Biochemist: The target is a bacterial XRE family transcriptional regulator: MQVHTEPETLGKIIKAARQRSELTMEELAERIGITERYLYRIENEGKKPSYDILYKLIRELSISPDLIFYPEKPSKESEVENLIRMLYTCDERSLEVVKATAKALIGTASEK

The starting minibinder is: SLDKRVARLVKRLLRLFAKFAPVAKKNPKKGKKYQKDIIRILQFLINILKLVDRAMATKDPKKKARYIRKLKRKLDKAERKIDAFEKKVNQ

Folding the sequences together gives this model.
């Protein structure tokens, strides 16, 4: 079942998402509640994260599940789609501040 | 506060985008480049907001102080990113 999402490939996806978010390993490990060593093993040594840790990583880094579960799908991750995924996990206070910005950017890209 | 600083940076980013949005629509290649830059900066600011929330929830004074120091550095970086974008757009 996981033939198309090898542990090394998953680790690379996580590492790239962390780096794009400009988070250090220390920062991400602390947010997820694991050690830096465990995160290093996940990113670089093919360590399989538990379901709970994977769940937290996907949400914290706003990773598209399609990258993990449907690797054969053409990679067309839009920056807008990533932004929208990030908004799902914002608290209401932060969400109100940021929604107007995202809506304006999306509206300008497709219409006024 | 840190929240107010983030909000001010978001507002500044919006004003820059609104100023150049008409030009970006007429030049799709340049517009796509500007949109990507703005979205990347906004994503960076959203991550700062999430760290602010975590810092506010942290009870350990040492961890909280460390979070606040990191957040101030990240906000300085966000401002530099916005400065660089403004310079690029004004070329």

Every structure and outcome we discuss is a computational prediction, with no assay behind it.

What happens with the binder mutation K74S?

Structural biologist: K74, on helix 3, forms a salt bridge with target E27 and a hydrogen bond to the E22 backbone. With serine, the modelled interface is essentially unchanged. S74 makes no lasting contact, so those links seem dispensable. The starting design remains the current lead.

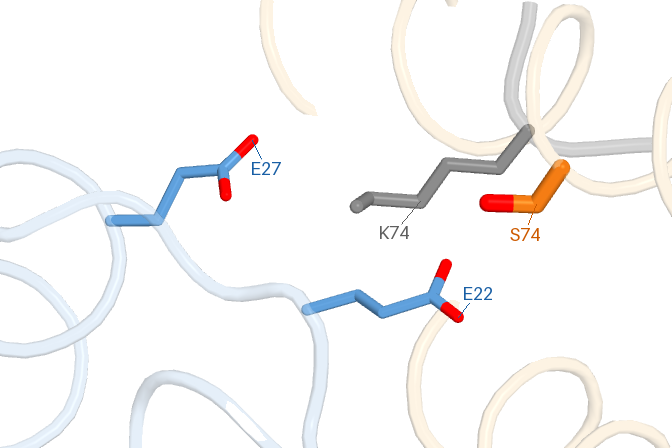
K74S beside target E22 and E27, with the old side chain gray, the new one orange and target residues blue. Throughout, dashed lines are the polar contacts of just the one model drawn; the description keeps to bonds found in a majority of the models.

Biochemist: What about L14F+I38K+F44M?

Structural biologist: L14 on helix 1 touches target T101, while I38 and F44 on helix 2 touch target L105 and E22, respectively. The modelled interface deteriorates, and the binder has no reliable placement. A charge beside nonpolar L105 may be costly, but this step cannot separate the mutations.

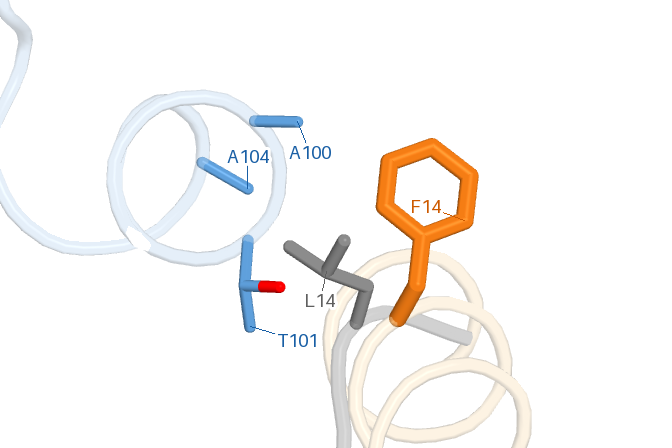
L14F with target A100, T101 and A104.

Biochemist: How does R40H+Q43L+L51D fare?

Structural biologist: All lie on helix 2. R40 pairs with target E79, Q43 hydrogen-bonds to target E79 and N82 while touching M86, and L51 rests against target R31. The modelled interface holds level, so the lead stays. H40 hydrogen-bonds to target E22, L43 keeps the M86 contact, and D51 forms a salt bridge with R31. Gains may offset losses.

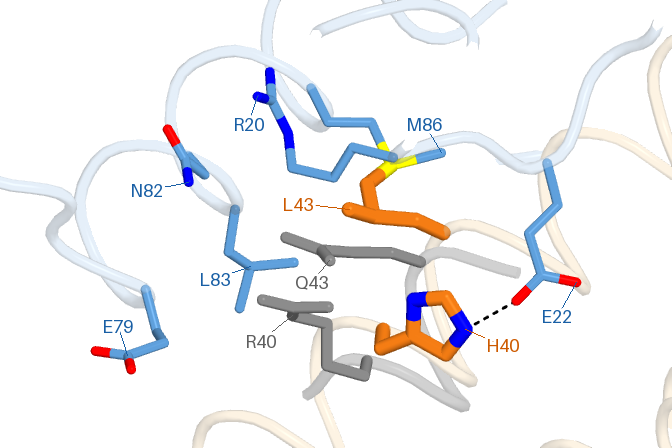
Q43L and R40H among target R20, E22, E79, N82, L83 and M86.

Biochemist: And I39N?

Structural biologist: I39, on helix 2, lies against target E79 and L105. Here the modelled interface deteriorates. No dependable arrangement emerges, probably because a small polar amide replaces hydrophobic packing poorly.

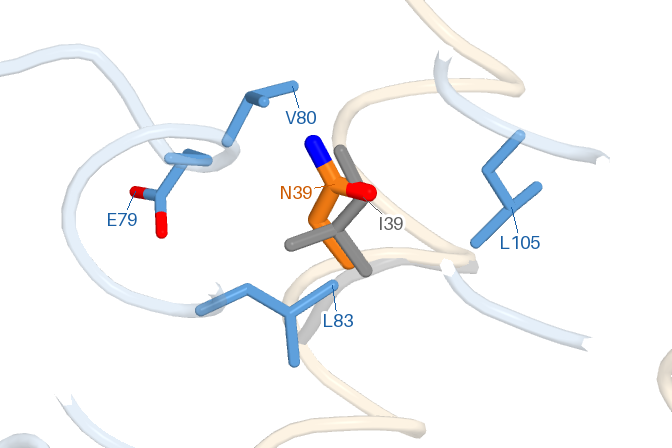
I39N laid onto the earlier design's pose, with target E79, V80, L83 and L105.

Biochemist: What does D53A do?

Structural biologist: D53, on helix 2, forms a salt bridge with target R93 but sits near the like charge of D91. The modelled interface stays about the same, and the mutation is not kept. Alanine only grazes D91; removing an attraction and a repulsion together may cancel out.

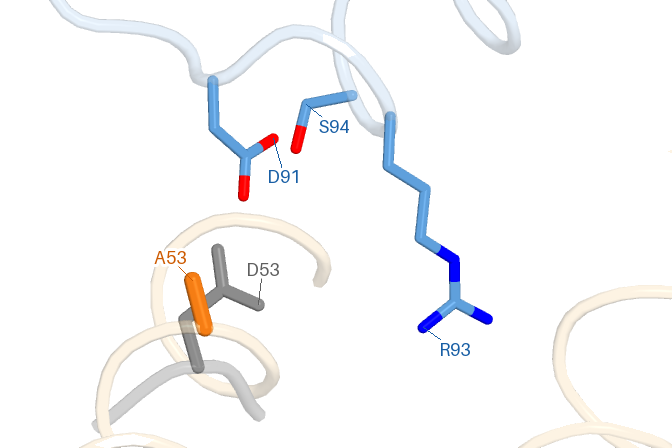
D53A near target D91, R93 and S94.

Biochemist: Suppose the step is A21D+Q35I+D53H.

Structural biologist: A21 on helix 1 has no stable partner, Q35 on helix 2 brushes target L105 and A109, and D53 pairs with target R93. The modelled interface deteriorates, leaving the binder's position uncertain. Since alanine is tolerated at 53, losing the aspartate is unlikely to be the whole cause.

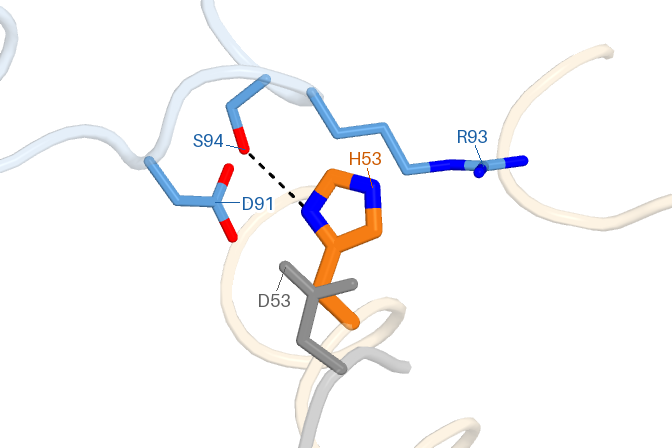
D53H near target D91, R93 and S94.

Biochemist: What about reversing a charge with R40E?

Structural biologist: R40 lies against target E79 in a salt bridge. With the reversal, the modelled interface deteriorates, and no clear docking is predicted. Histidine is tolerated here in combination, so repulsion from E79 is a likelier cause than simply losing the bridge.

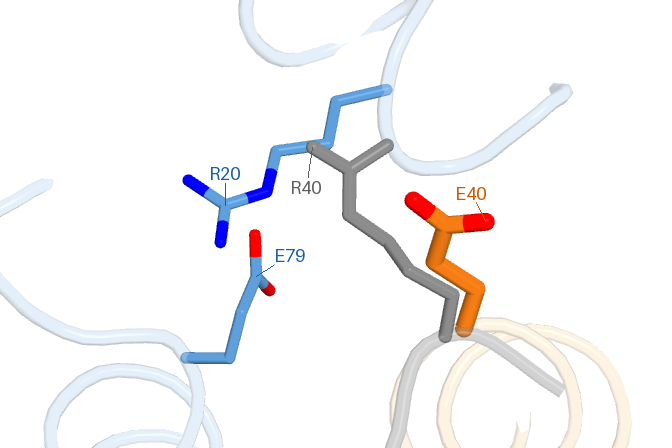
R40E with target R20 and E79.

Biochemist: And K70W?

Structural biologist: K70, on helix 3, touches target E27. The modelled interface improves greatly, making this the current lead. Tryptophan spreads across target E26, E27 and E30, its broad ring probably covering the nonpolar stems of those glutamates. Elsewhere, binder I39 gains contact with target L83, while binder L51 leaves R31.

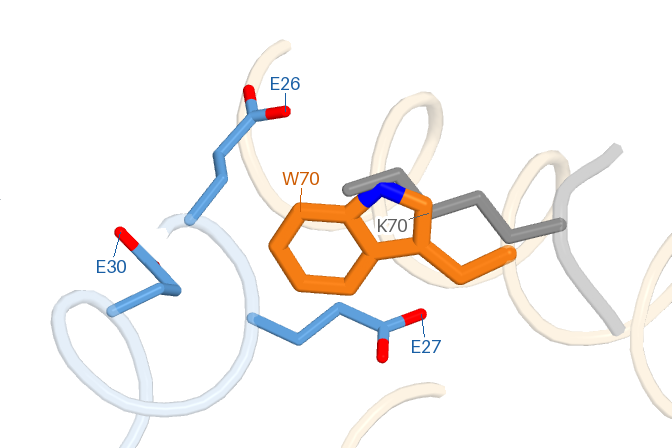
K70W with target E26, E27 and E30.

Biochemist: With W70 in place, what does A21H+K63Q+K74N do?

Structural biologist: A21 now touches target T108, K63 on helix 3 touches target E30, and K74 links to target E22 and E27. The modelled interface deteriorates. H21 hydrogen-bonds to the target's L105 backbone, Q63 to E30 and N74 to E27, but binder R40 loses its salt bridge. Removing two positive charges beside an acidic patch may contribute, though no mutation is isolated.

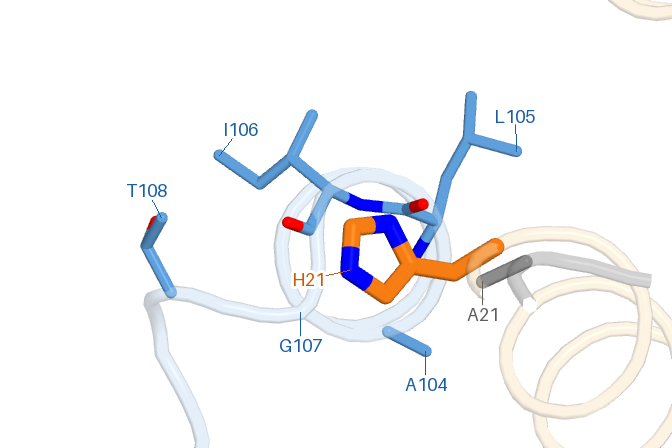
A21H alongside target A104 through T108.

Biochemist: How about L42E?

Structural biologist: L42, on helix 2, nestles against target L83 and T101. The modelled interface deteriorates sharply. The binder finds no settled position, plausibly because burying a carboxylate in this largely nonpolar patch strips away its water without compensation.

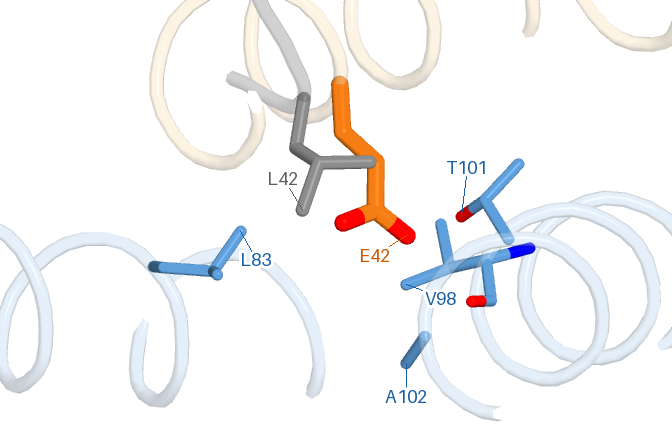
L42E laid onto the earlier design's pose, with target L83, V98, T101 and A102.

Biochemist: What comes of Q43N?

Structural biologist: Q43 hydrogen-bonds to target E79 and N82 and touches L83 and M86. The modelled interface deteriorates severely, with no trustworthy placement. Leucine is tolerated in the earlier combination, so the hydrogen bonds may be replaceable. Asparagine may be both too short for glutamine's bonds and too polar for leucine's packing.

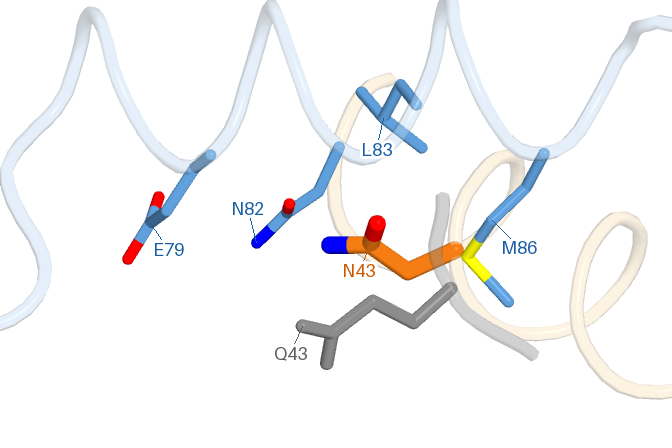
Q43N with target E79, N82, L83 and M86.

Biochemist: And I38A?

Structural biologist: I38 leans on target L105. The modelled interface improves, and A38 joins W70 in the current lead. Alanine still touches L105. On helix 1, D3 gains a salt bridge with target R93, and V10 meets target V98 and T101, although binder Q43 loses its bonds to E79. The smaller side chain may let helix 1 settle closer.

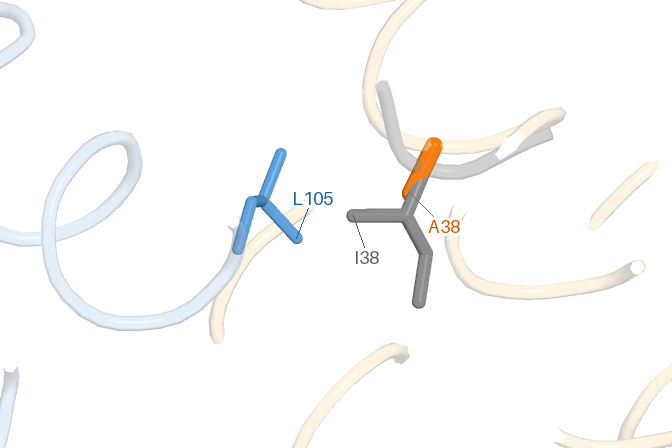
I38A beside target L105.

Biochemist: How does Q43N behave on this background?

Structural biologist: Q43 now hydrogen-bonds to target R20 and N82, still touching M86. Again the modelled interface deteriorates steeply and the docking is unresolved. Asparagine seems unsuitable even after glutamine's partners have shifted.

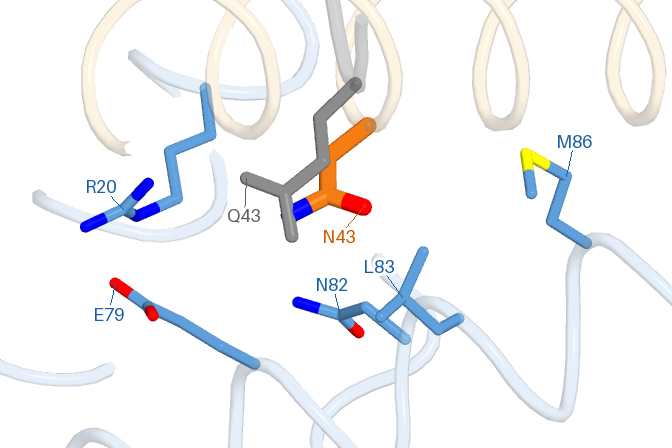
Q43N with target R20, E79, N82, L83 and M86.

Biochemist: What does L49K give?

Structural biologist: L49, on helix 2, sits against target S94 and V97. With lysine, the modelled interface deteriorates. K49 touches target L95 instead, while binder D3 loses its salt bridge and V10 its backbone hydrogen bond to target T101. Leucine's nonpolar packing may help keep helix 1 seated.

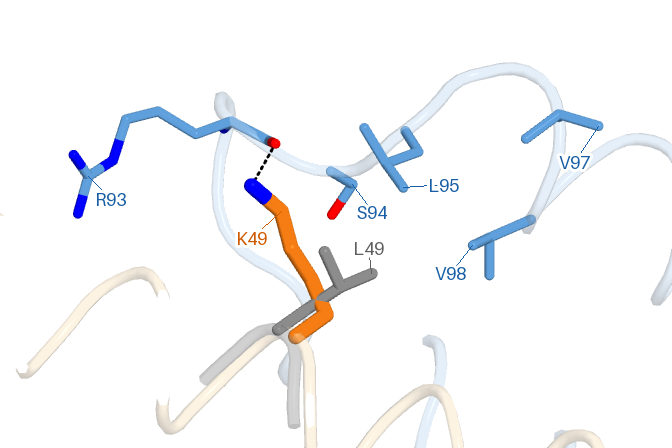
L49K among target R93, S94, L95, V97 and V98.

Biochemist: And D3E?

Structural biologist: D3 pairs with target R93. The modelled interface shows no real change, so the lead keeps aspartate. Glutamate makes the same salt bridge, suggesting that either length serves.

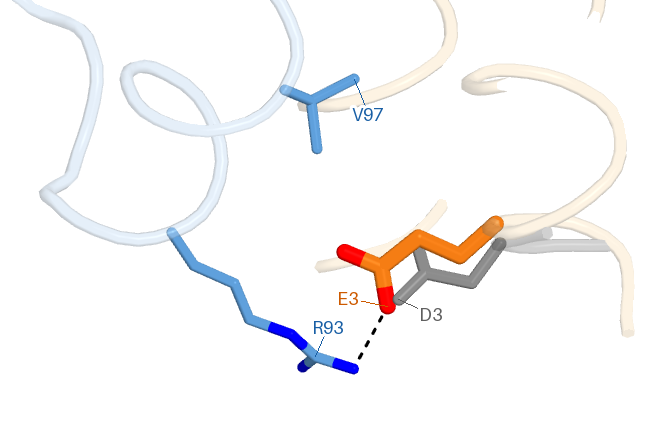
D3E with target R93 and V97.

Biochemist: What about D3E+L14R+R54Y?

Structural biologist: D3 has that salt bridge, L14 touches target A100 and T101, and R54 on helix 2 lies against target R31. The modelled interface improves, and all three mutations enter the current lead. E3 keeps the bridge, R14 extends its contacts to target A104, and Y54 rests on R31 while hydrogen-bonding to target E60. Tyrosine may relieve repulsion between arginines, and R14's long stem may add packing. D3E alone is neutral, which points toward the other two without distinguishing them.

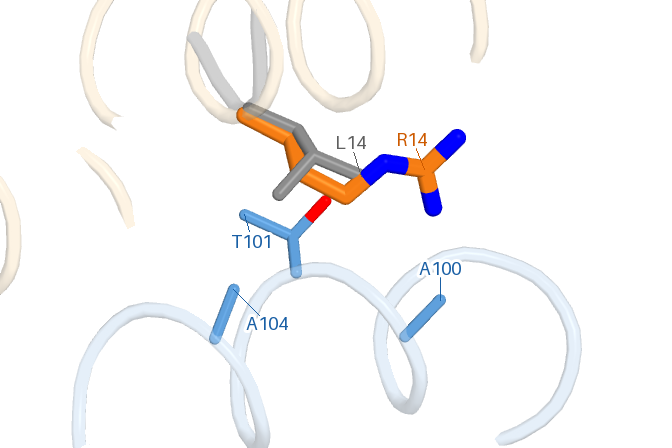
L14R with target A100, T101 and A104.

Biochemist: How does the step Q35I+F44R+L49Q turn out?

Structural biologist: Q35 now hydrogen-bonds to the target's L105 backbone, F44 touches target E22, and L49 meets target S94 and V97. The modelled interface deteriorates greatly, so the lead stands. I35 touches L105 without that bond, R44 forms a salt bridge with E22, and Q49 retains only S94. Binder E3 and V10 lose contacts, echoing L49K, so position 49 is a suspect, though not an isolated cause.

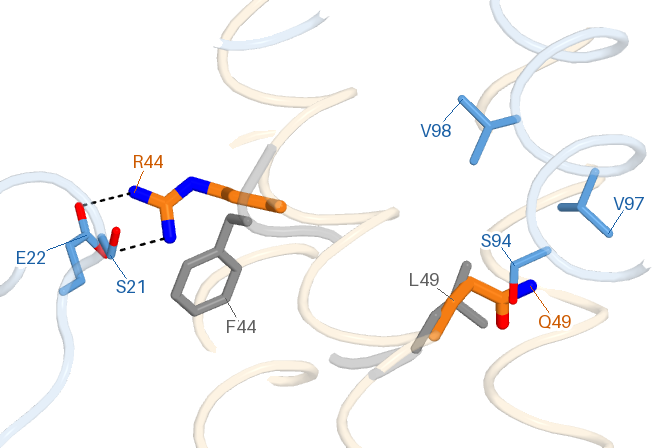
L49Q and F44R with target S21, E22, S94, V97 and V98.

Biochemist: Which design comes out best overall?

Structural biologist: The one carrying D3E+L14R+I38A+R54Y+K70W. Its interface is confidently predicted and far better than the starting model's. Its sequence is: SLEKRVARLVKRLRRLFAKFAPVAKKNPKKGKKYQKDAIRILQFLINILKLVDYAMATKDPKKKARYIRWLKRKLDKAERKIDAFEKKVNQ

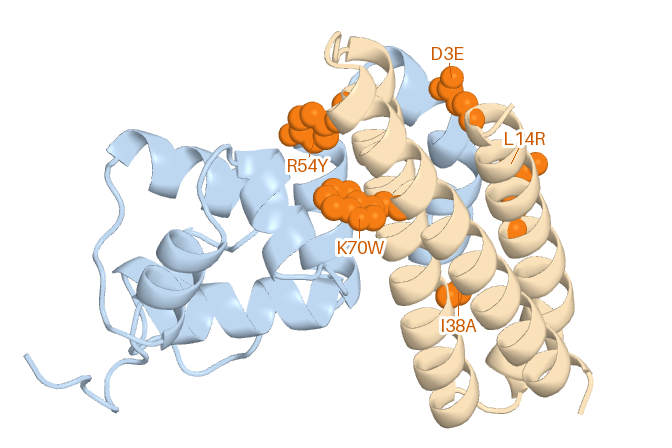
The whole final complex, with the target pale blue, the binder pale orange and side chains that differ from the start as orange spheres.

Biochemist: So what does this target want from a binder?

Structural biologist: The predictions favor a hydrophobic face on helix 2, with I39, L42, I46 and L49 covering target L83, M86, V97, V98 and L105. Alongside it they favor a small residue at 38 and glutamine at 43, where leucine is also tolerated in combination.

On helix 3, the clearest gain comes from a broad aromatic at 70 over target E26, E27 and E30. Nearby basic residues pair with the target's glutamates, though binder K74 appears dispensable. Helix 1 contributes packing from V10, R14 and F17, plus either acid at 3 facing target R93. Binder R14 and Y54 are supported only as part of a combination.

The models argue against asparagine at 39 or 43, glutamate at 40 or 42, and lysine, or possibly glutamine, at 49. They favor keeping the central packing nonpolar and placing complementary charges around its edge.